# Substitutions in a nanobody against small nuclear ribonucleoprotein E

A phenylalanine on a helix was the landmark of this site on small nuclear ribonucleoprotein E from flatworms (Platyhelminthes). A histidine and two tyrosines followed it in the chain, and nearby lay a strand ending in two acidic residues. The binder was a nanobody of 126 residues, with three binding loops, CDR1 to CDR3, on a supporting framework.

Target sequence: MIRRAFSHITRIDFHSVYRVYQSKARVQIWLYEQTNLRIEGIIIGFDEYMNLVLGDACERHMKSGAKRPLGRILLKGETITLVQAC

Starting nanobody: EVQLVESGGGLVQPGGSLRLSCAASGRGFRILYMAWYRQAPGKGRELVAGIGRSGITPYADSVKGRFTISRDNAKNTLYLQMNSLRPEDTAVYYCAAIATRSGGSPLSRFAPNQYWGQGTLVTVSS

Co-folded model of the target and the binder:
């Protein structure tokens, strides 16, 4: 039996990610089972597993609104719930 | 470069069927995702259906239940079976592929590009 964690990874549509990657729009990324923290950045690369290379990335703390810069990071696709253009 | 050649377009009556094909070729590329788009006169290009590694095959709401995307990996050919055609399906249909370069930098897998065919015209009219 495949658990629901696999199903939410497959909700990320490859076509939609490619459009955001092409547009260079800044995105806010919702993380699996994490409500207090999101990642913001620009998608500068991605692969077939939806692992994202983010440039100008930061942590956004949702309660306080605080921003902690991260620079360039690799974010694993399995941790991502939703990618939202800012 | 990835080269994409569409075929199968033509004139068909409402309620009829067509099957579009897209032959993909090129050395040194790994095709990750293929899709059909269409562009009706005076309108923007829209996604019709896509197919890739994830098993998810998104369809535009307007074609669900009528169109079926499929791919023959051995022939590297993408298909679109179009049934119950309507006049509003009239458009130029484009094949698209998203691919990365094989070889070169270890980072090449993170730099996908999109490639387009020249299109095939589908006209649905009495």
């Amino acid at each position: 039996m495949i658990r629901r964690a696999f199903s939410h990874i497959t909700r990320i549509d490859f076509h939609s990610v490619y459009r955001v990657y092409q547009s260079k729009a800044r995105v806010q990324i919702w993380l699996y089972e994490q409500t207090n923290l999101r990642i913001e950045g620009i998608i500068i690369g991605f692969d077939e597993y939806m692992n994202l290379v983010l440039g100008d990335a930061c942590e956004r703390h949702m309660k306080s609104g605080a921003k902690r810069p991260l620079g360039r990071i690799l974010l694993k696709g399995e941790t991502i719930t939703l990618v939202q253009a800012c | 470069e990835v080269q994409l050649v569409e075929s199968g377009g033509g004139l068909v009556q409402p309620g009829g069927s067509l099957r579009l094909s897209c032959a993909a070729s090129g050395r040194g590329f790994r095709i990750l995702y293929m899709a059909w788009y269409r562009q009706a006169p005076g309108k923007g290009r829209e996604l019709v259906a896509g197919i890739g590694r994830s098993g998810i095959t998104p369809y535009a709401d307007s074609v669900k239940g009528r169109f079926t995307i499929s791919r023959d990996n051995a022939k590297n050919t993408l298909y679109l079976q179009m049934n119950s055609l309507r006049p509003e399906d009239t458009a130029v249909y484009y094949c698209a592929a998203i691919a990365t370069r094989s070889g070169g930098s270890p980072l090449s897998r993170f730099a996908p590009n999109q490639y387009w065919g020249q299109g095939t015209l589908v006209t649905v009219s009495s």

Every structure and outcome here came from computation, not from an assay. Residues were numbered sequentially along each chain, not by an antibody convention. Each mutant was built from and compared with the current lead, the best design up to that point.

## Leucine in place of Tyr33

With leucine in place of Tyr33 in CDR1, predicted binding dropped. The tyrosine had rested against the target's Phe14 and His15, whereas the mutant could not be placed reliably on the target. A smaller, branched side chain probably covered those rings less well than a flat aromatic one. Tyr33 stayed.

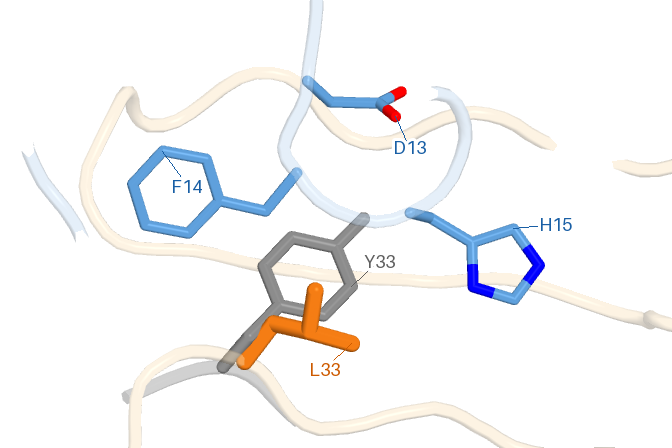
Leucine in place of Tyr33, with the old side chain gray, the new one orange, and target Asp13, Phe14 and His15 blue. These views use one predicted model apiece and draw its polar contacts as dashes; only those that persist from model to model count as bonds in the text.

## Proline in place of Ile56

The mutant with proline in place of Ile56 in CDR2 was predicted to be neither stronger nor weaker than the current lead. Isoleucine had touched the target's Thr10, while proline found no lasting partner. Binder Arg109 and Pro112 also lost their packing against target Asp47 and Tyr18, respectively. These contacts apparently mattered little, and the lead was unchanged.

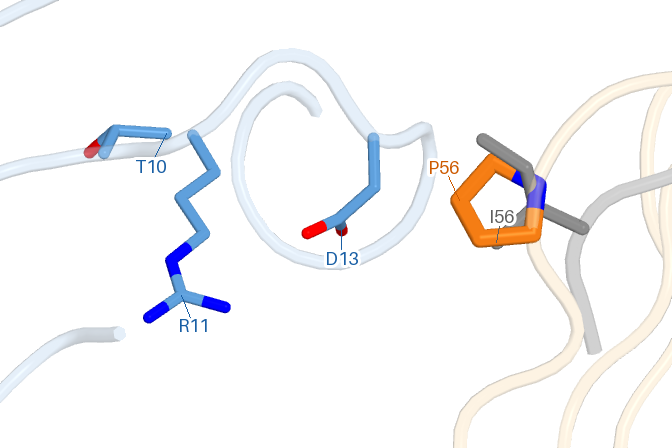
Proline in place of Ile56, with target Thr10, Arg11 and Asp13.

## Leucine in place of Arg30

Leucine in place of Arg30 in CDR1 likely lost to the current lead on predicted binding. Arginine had formed a salt bridge, a close pairing of opposite charges, with the target's Glu48. The mutant's position was uncertain, but an uncharged leucine could not have kept that pairing, which plausibly explained the loss. Arg30 was retained.

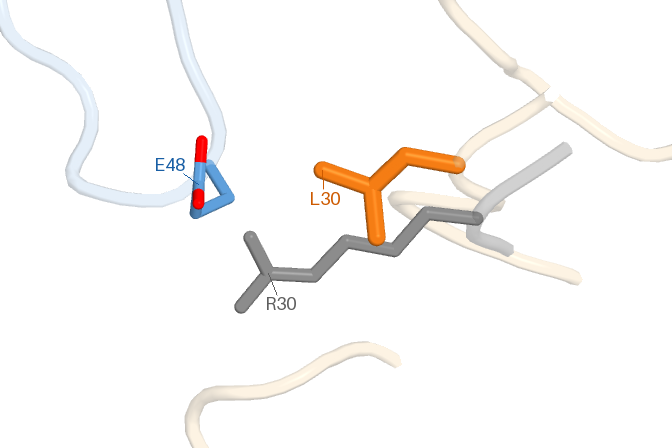
Leucine in place of Arg30, with target Glu48.

## Leucines in place of Arg109 and Phe110

The binder carrying leucines in place of Arg109 and Phe110 in CDR3 showed a loss of computed affinity. Arg109 had made a salt bridge with the target's Asp47. Phe110 had lain across target Gly45, Phe46, Asp47, Val53 and Leu74, its backbone hydrogen-bonded to that of Phe46.

No dependable arrangement emerged for the mutant, and it was set aside. A charge and a broad ring had been removed together, so neither could be blamed alone.

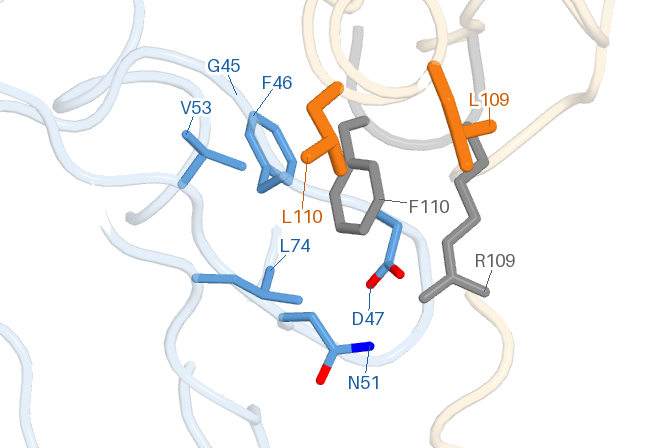
Leucines in place of Arg109 and Phe110, with target residues including Phe46, Asp47, Val53 and Leu74.

## Arginine in place of Ile56

Given arginine in place of Ile56, modelled binding stayed level. Arginine leaned on the target's Thr10 as isoleucine had. Since isoleucine, proline and arginine all fared alike, this CDR2 position seemed to contribute little. The lead kept isoleucine.

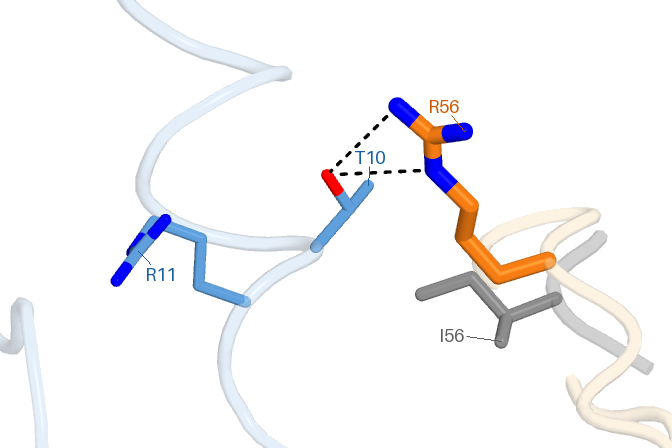
Arginine in place of Ile56, with target Thr10 and Arg11.

## Isoleucine in place of Ala111

Isoleucine in place of Ala111 in CDR3 gave a binder predicted to be about as strong as the current lead. Alanine had grazed the target's Tyr21 and Phe46, and isoleucine grazed Tyr21 and Ile44. Elsewhere, binder Leu32 gained packing against target Phe46 and Asp47, while binder Ile98 and Arg109 lost theirs against Phe14 and Asp47, respectively. The contacts shifted without evident benefit, and the substitution was not kept.

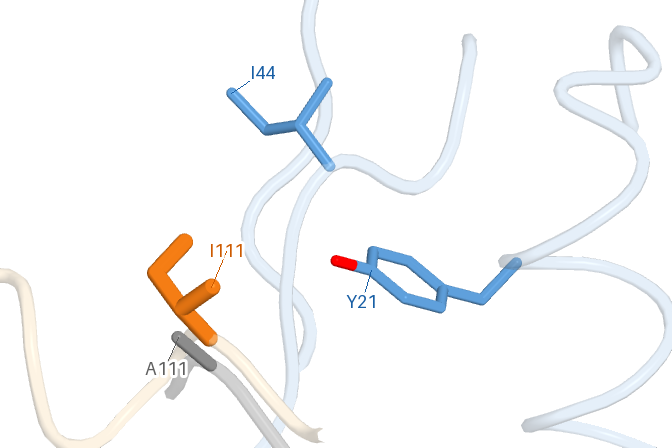
Isoleucine in place of Ala111, with target Tyr21 and Ile44.

## Tryptophan in place of Phe110, isoleucine in place of Asn113

Tryptophan in place of Phe110, together with isoleucine in place of Asn113, likely tied with the current lead on computed binding. The larger ring preserved the contacts of Phe110, including the backbone hydrogen bond, and also reached the target's Asn51. Binder residue 113 only brushed target Tyr18 in either form. Packing of binder Arg109 on target Asp47 and of binder Pro112 on Tyr18 disappeared.

The strand surface thus seemed to have room for a bigger aromatic group in CDR3, but neither substitution was carried forward.

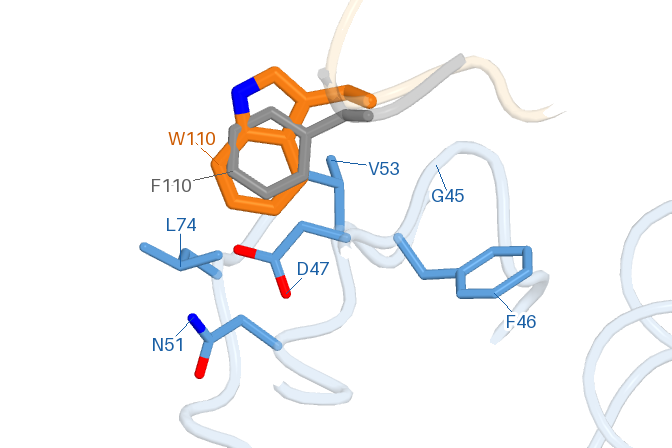
Tryptophan in place of Phe110, with target residues including Phe46, Asn51, Val53 and Leu74.

## Aspartate in place of Leu32

With aspartate in place of Leu32 in CDR1, the binder showed a loss of predicted affinity. Leucine had packed against the target's Phe14 and Glu48, and the mutant had no trustworthy placement. Aspartate probably suited neither neighbour, offering little nonpolar surface to the ring and a like charge to the glutamate. Leu32 remained.

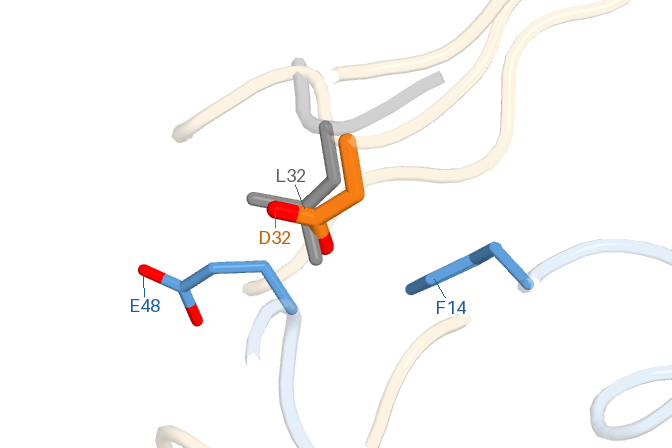
Aspartate in place of Leu32, with target Phe14 and Glu48.

## Glutamate in place of Pro58, leucine in place of Ala111

With glutamate in place of Pro58 in CDR2 and leucine in place of Ala111 in CDR3, predicted binding rose. Proline had scarcely reached the target's Asp13, whereas glutamate packed against it, despite bringing negative charges close together. Leucine lightly touched target Ile44 as well as Tyr21 and Phe46, and binder Pro112 lost its packing on Tyr18.

These contacts did not clearly explain the gain, and neither substitution was tested alone. The double mutant became the current lead.

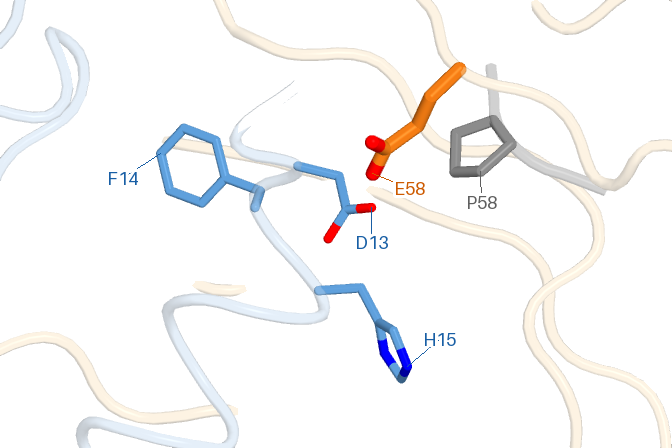
Glutamate in place of Pro58, with target Asp13, Phe14 and His15.

## Leucine in place of Gln114

The mutant with leucine in place of Gln114 in CDR3 was modelled as neither a stronger nor a weaker binder than the new lead. Both residues packed against the target's Tyr18 and hydrogen-bonded to it through their backbone. Such a bond needed no polar side chain, which probably made the exchange tolerable. Gln114 stayed.

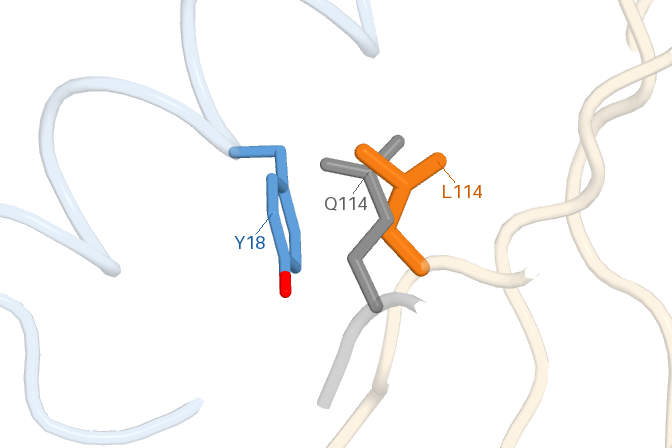
Leucine in place of Gln114, with target Tyr18.

## Arginine in place of Gly52

Arginine in place of Gly52 in CDR2 won on predicted binding by a wide margin. Glycine, lacking a side chain, had made no consistent contact. Arginine packed against the target's Phe14 and formed a hydrogen bond to the backbone of Ile12.

Its length probably let it span an unused gap, laying surface against the ring while offering a hydrogen-bond donor to the main chain. This mutant became the current lead.

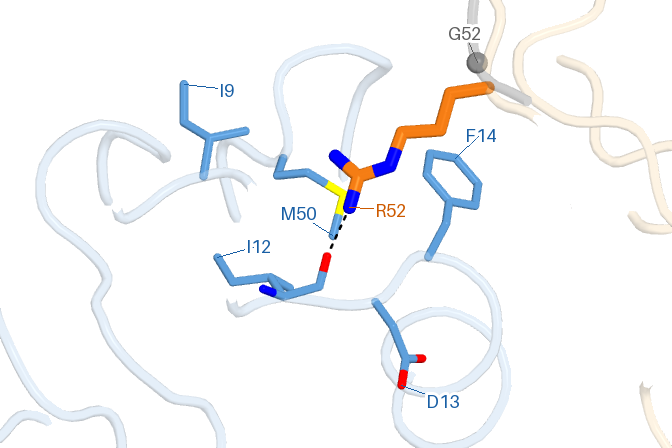
Arginine in place of Gly52, with target residues including Ile12, Phe14 and Met50.

## Phenylalanine in place of Tyr33

Compared with the current lead, the binder carrying phenylalanine in place of Tyr33 showed a gain in computed affinity. In that lead, tyrosine had packed only against the target's Phe14. Phenylalanine reached both Phe14 and His15, and binder Glu58 gained a hydrogen bond to the backbone of Phe14.

Taken with the earlier leucine mutant, this suggested that the position favored an aromatic ring and, at least in this setting, did better without the hydroxyl. Phe33 was carried forward.

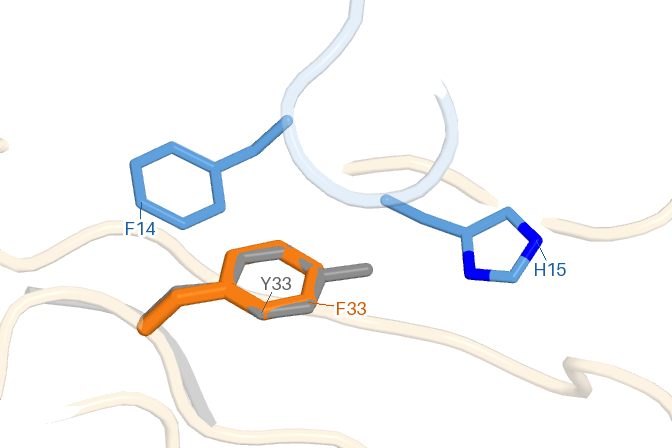
Phenylalanine in place of Tyr33, with target Phe14 and His15.

## Phenylalanine in place of Ile98

Given phenylalanine in place of Ile98 in CDR3, expected binding stayed level. Either side chain lay against the target's Phe14 and Tyr18. Binder Arg109 gained packing on target Asp47, while binder Arg52 lost its packing on Phe14. A nonpolar side chain seemed sufficient here, with no added reward for a ring, and Ile98 was retained.

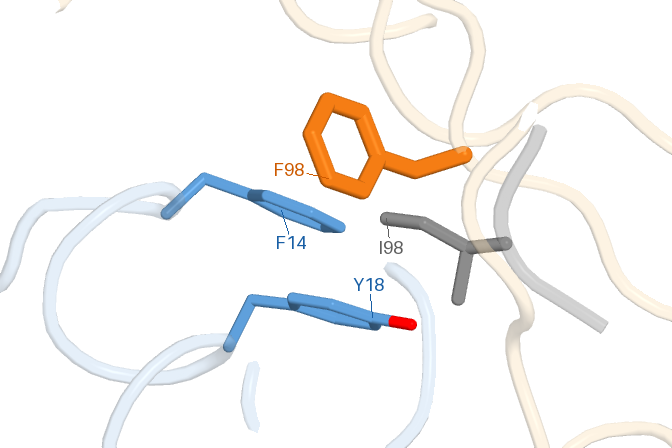
Phenylalanine in place of Ile98, with target Phe14 and Tyr18.

## Valine in place of Leu32, aspartate in place of Ile98

The mutant with valine in place of Leu32 and aspartate in place of Ile98 was by far the weaker binder in the prediction. Both original residues had packed against the target's Phe14, with Leu32 also meeting Glu48 and Ile98 meeting Tyr18.

The mutant could not be positioned with confidence. A charge beside those rings may have been costly to bury, and valine may have been too short, but the effects could not be separated. Neither substitution was kept.

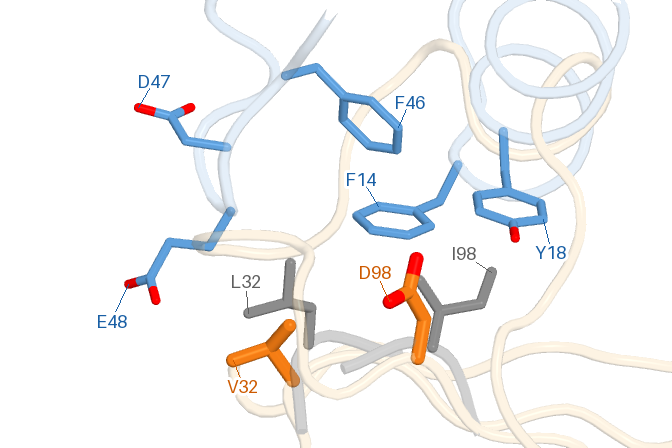
Valine in place of Leu32 and aspartate in place of Ile98, laid onto the earlier design's pose, with target residues including Phe14, Tyr18 and Glu48.

## Glutamine in place of Leu111, glutamate in place of Gln114

Glutamine in place of Leu111, with glutamate in place of Gln114, likely lost to the current lead on modelled binding. Like leucine, Gln111 skimmed the target's Tyr21, Ile44 and Phe46. Glu114 kept the packing and backbone hydrogen bond with target Tyr18 and added a salt bridge to Arg19.

The contacts alone did not account for the loss. Greater polarity beside a largely nonpolar surface was one possible cause. Both CDR3 substitutions were dropped.

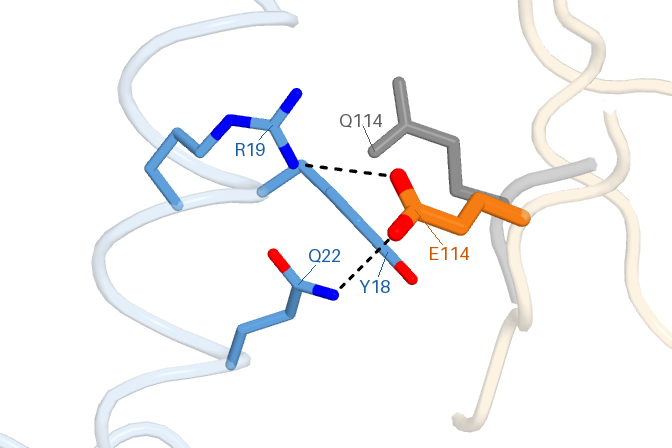
Glutamate in place of Gln114, with target Tyr18, Arg19 and Gln22.

## Phenylalanine in place of Pro112

The binder carrying phenylalanine in place of Pro112 in CDR3 showed a large loss of predicted affinity. Proline had nestled among the target's Tyr18, Tyr21 and Phe46, its backbone hydrogen-bonded to Tyr21. Phenylalanine touched the same rings and Gly45, but lost that bond.

Binder Phe110 also lost its backbone bond to target Phe46 and its packing on Asp47. At target Glu48, binder Leu32 lost contact, while Arg53 gained packing and Arg52 a hydrogen bond to the backbone. Exchanging a compact, rigid residue for a bulky one probably displaced CDR3 from its seat on the strand. Pro112 stayed.

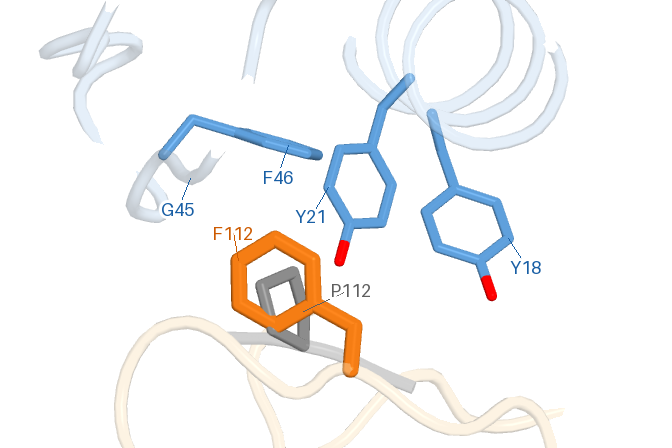
Phenylalanine in place of Pro112, with target Tyr18, Tyr21, Gly45 and Phe46.

## The final design

The best design overall carried phenylalanine in place of Tyr33, arginine in place of Gly52, glutamate in place of Pro58 and leucine in place of Ala111. Its predicted binding was far better than that of the start, and its interface was modelled with confidence.

Final nanobody: EVQLVESGGGLVQPGGSLRLSCAASGRGFRILFMAWYRQAPGKGRELVAGIRRSGITEYADSVKGRFTISRDNAKNTLYLQMNSLRPEDTAVYYCAAIATRSGGSPLSRFLPNQYWGQGTLVTVSS

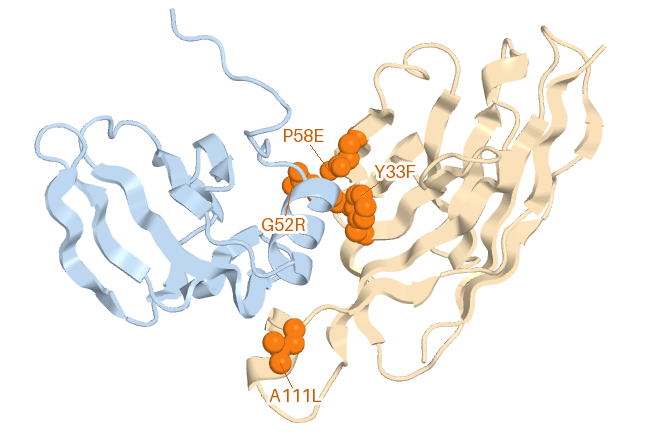
The whole final complex, with the target pale blue, the binder pale orange and the side chains that differ from the start as orange spheres.

## What this target wanted from a binder

Around the target's Phe14, His15 and Tyr18, the predictions favored close, largely nonpolar cover: leucine at binder position 32, phenylalanine at 33, and isoleucine or phenylalanine at 98. Arginine at 52 gave the largest predicted gain, although the final model showed only its packing on Phe14, without the bond to Ile12. Binder Glu58 hydrogen-bonded to the backbone of Phe14 and His15, but its benefit was seen only together with Leu111. Framework Tyr37 and Leu47 also met His15 and were never varied.

Along the target's strand, the predictions favored an aromatic residue at binder position 110, with its backbone paired to target Phe46, and proline at 112. They also favored Arg30 opposite target Glu48. Binder Arg109 paired similarly with Asp47, though it was never tested alone. Position 56 tolerated varied side chains, and 114 accepted leucine.

The predictions argued against leucine at binder positions 30 or 33, aspartate at 32 and a bulky ring at 112. They also disfavored the paired changes of leucines at 109 and 110, valine at 32 with aspartate at 98, and glutamine at 111 with glutamate at 114, even though that last pair added a salt bridge.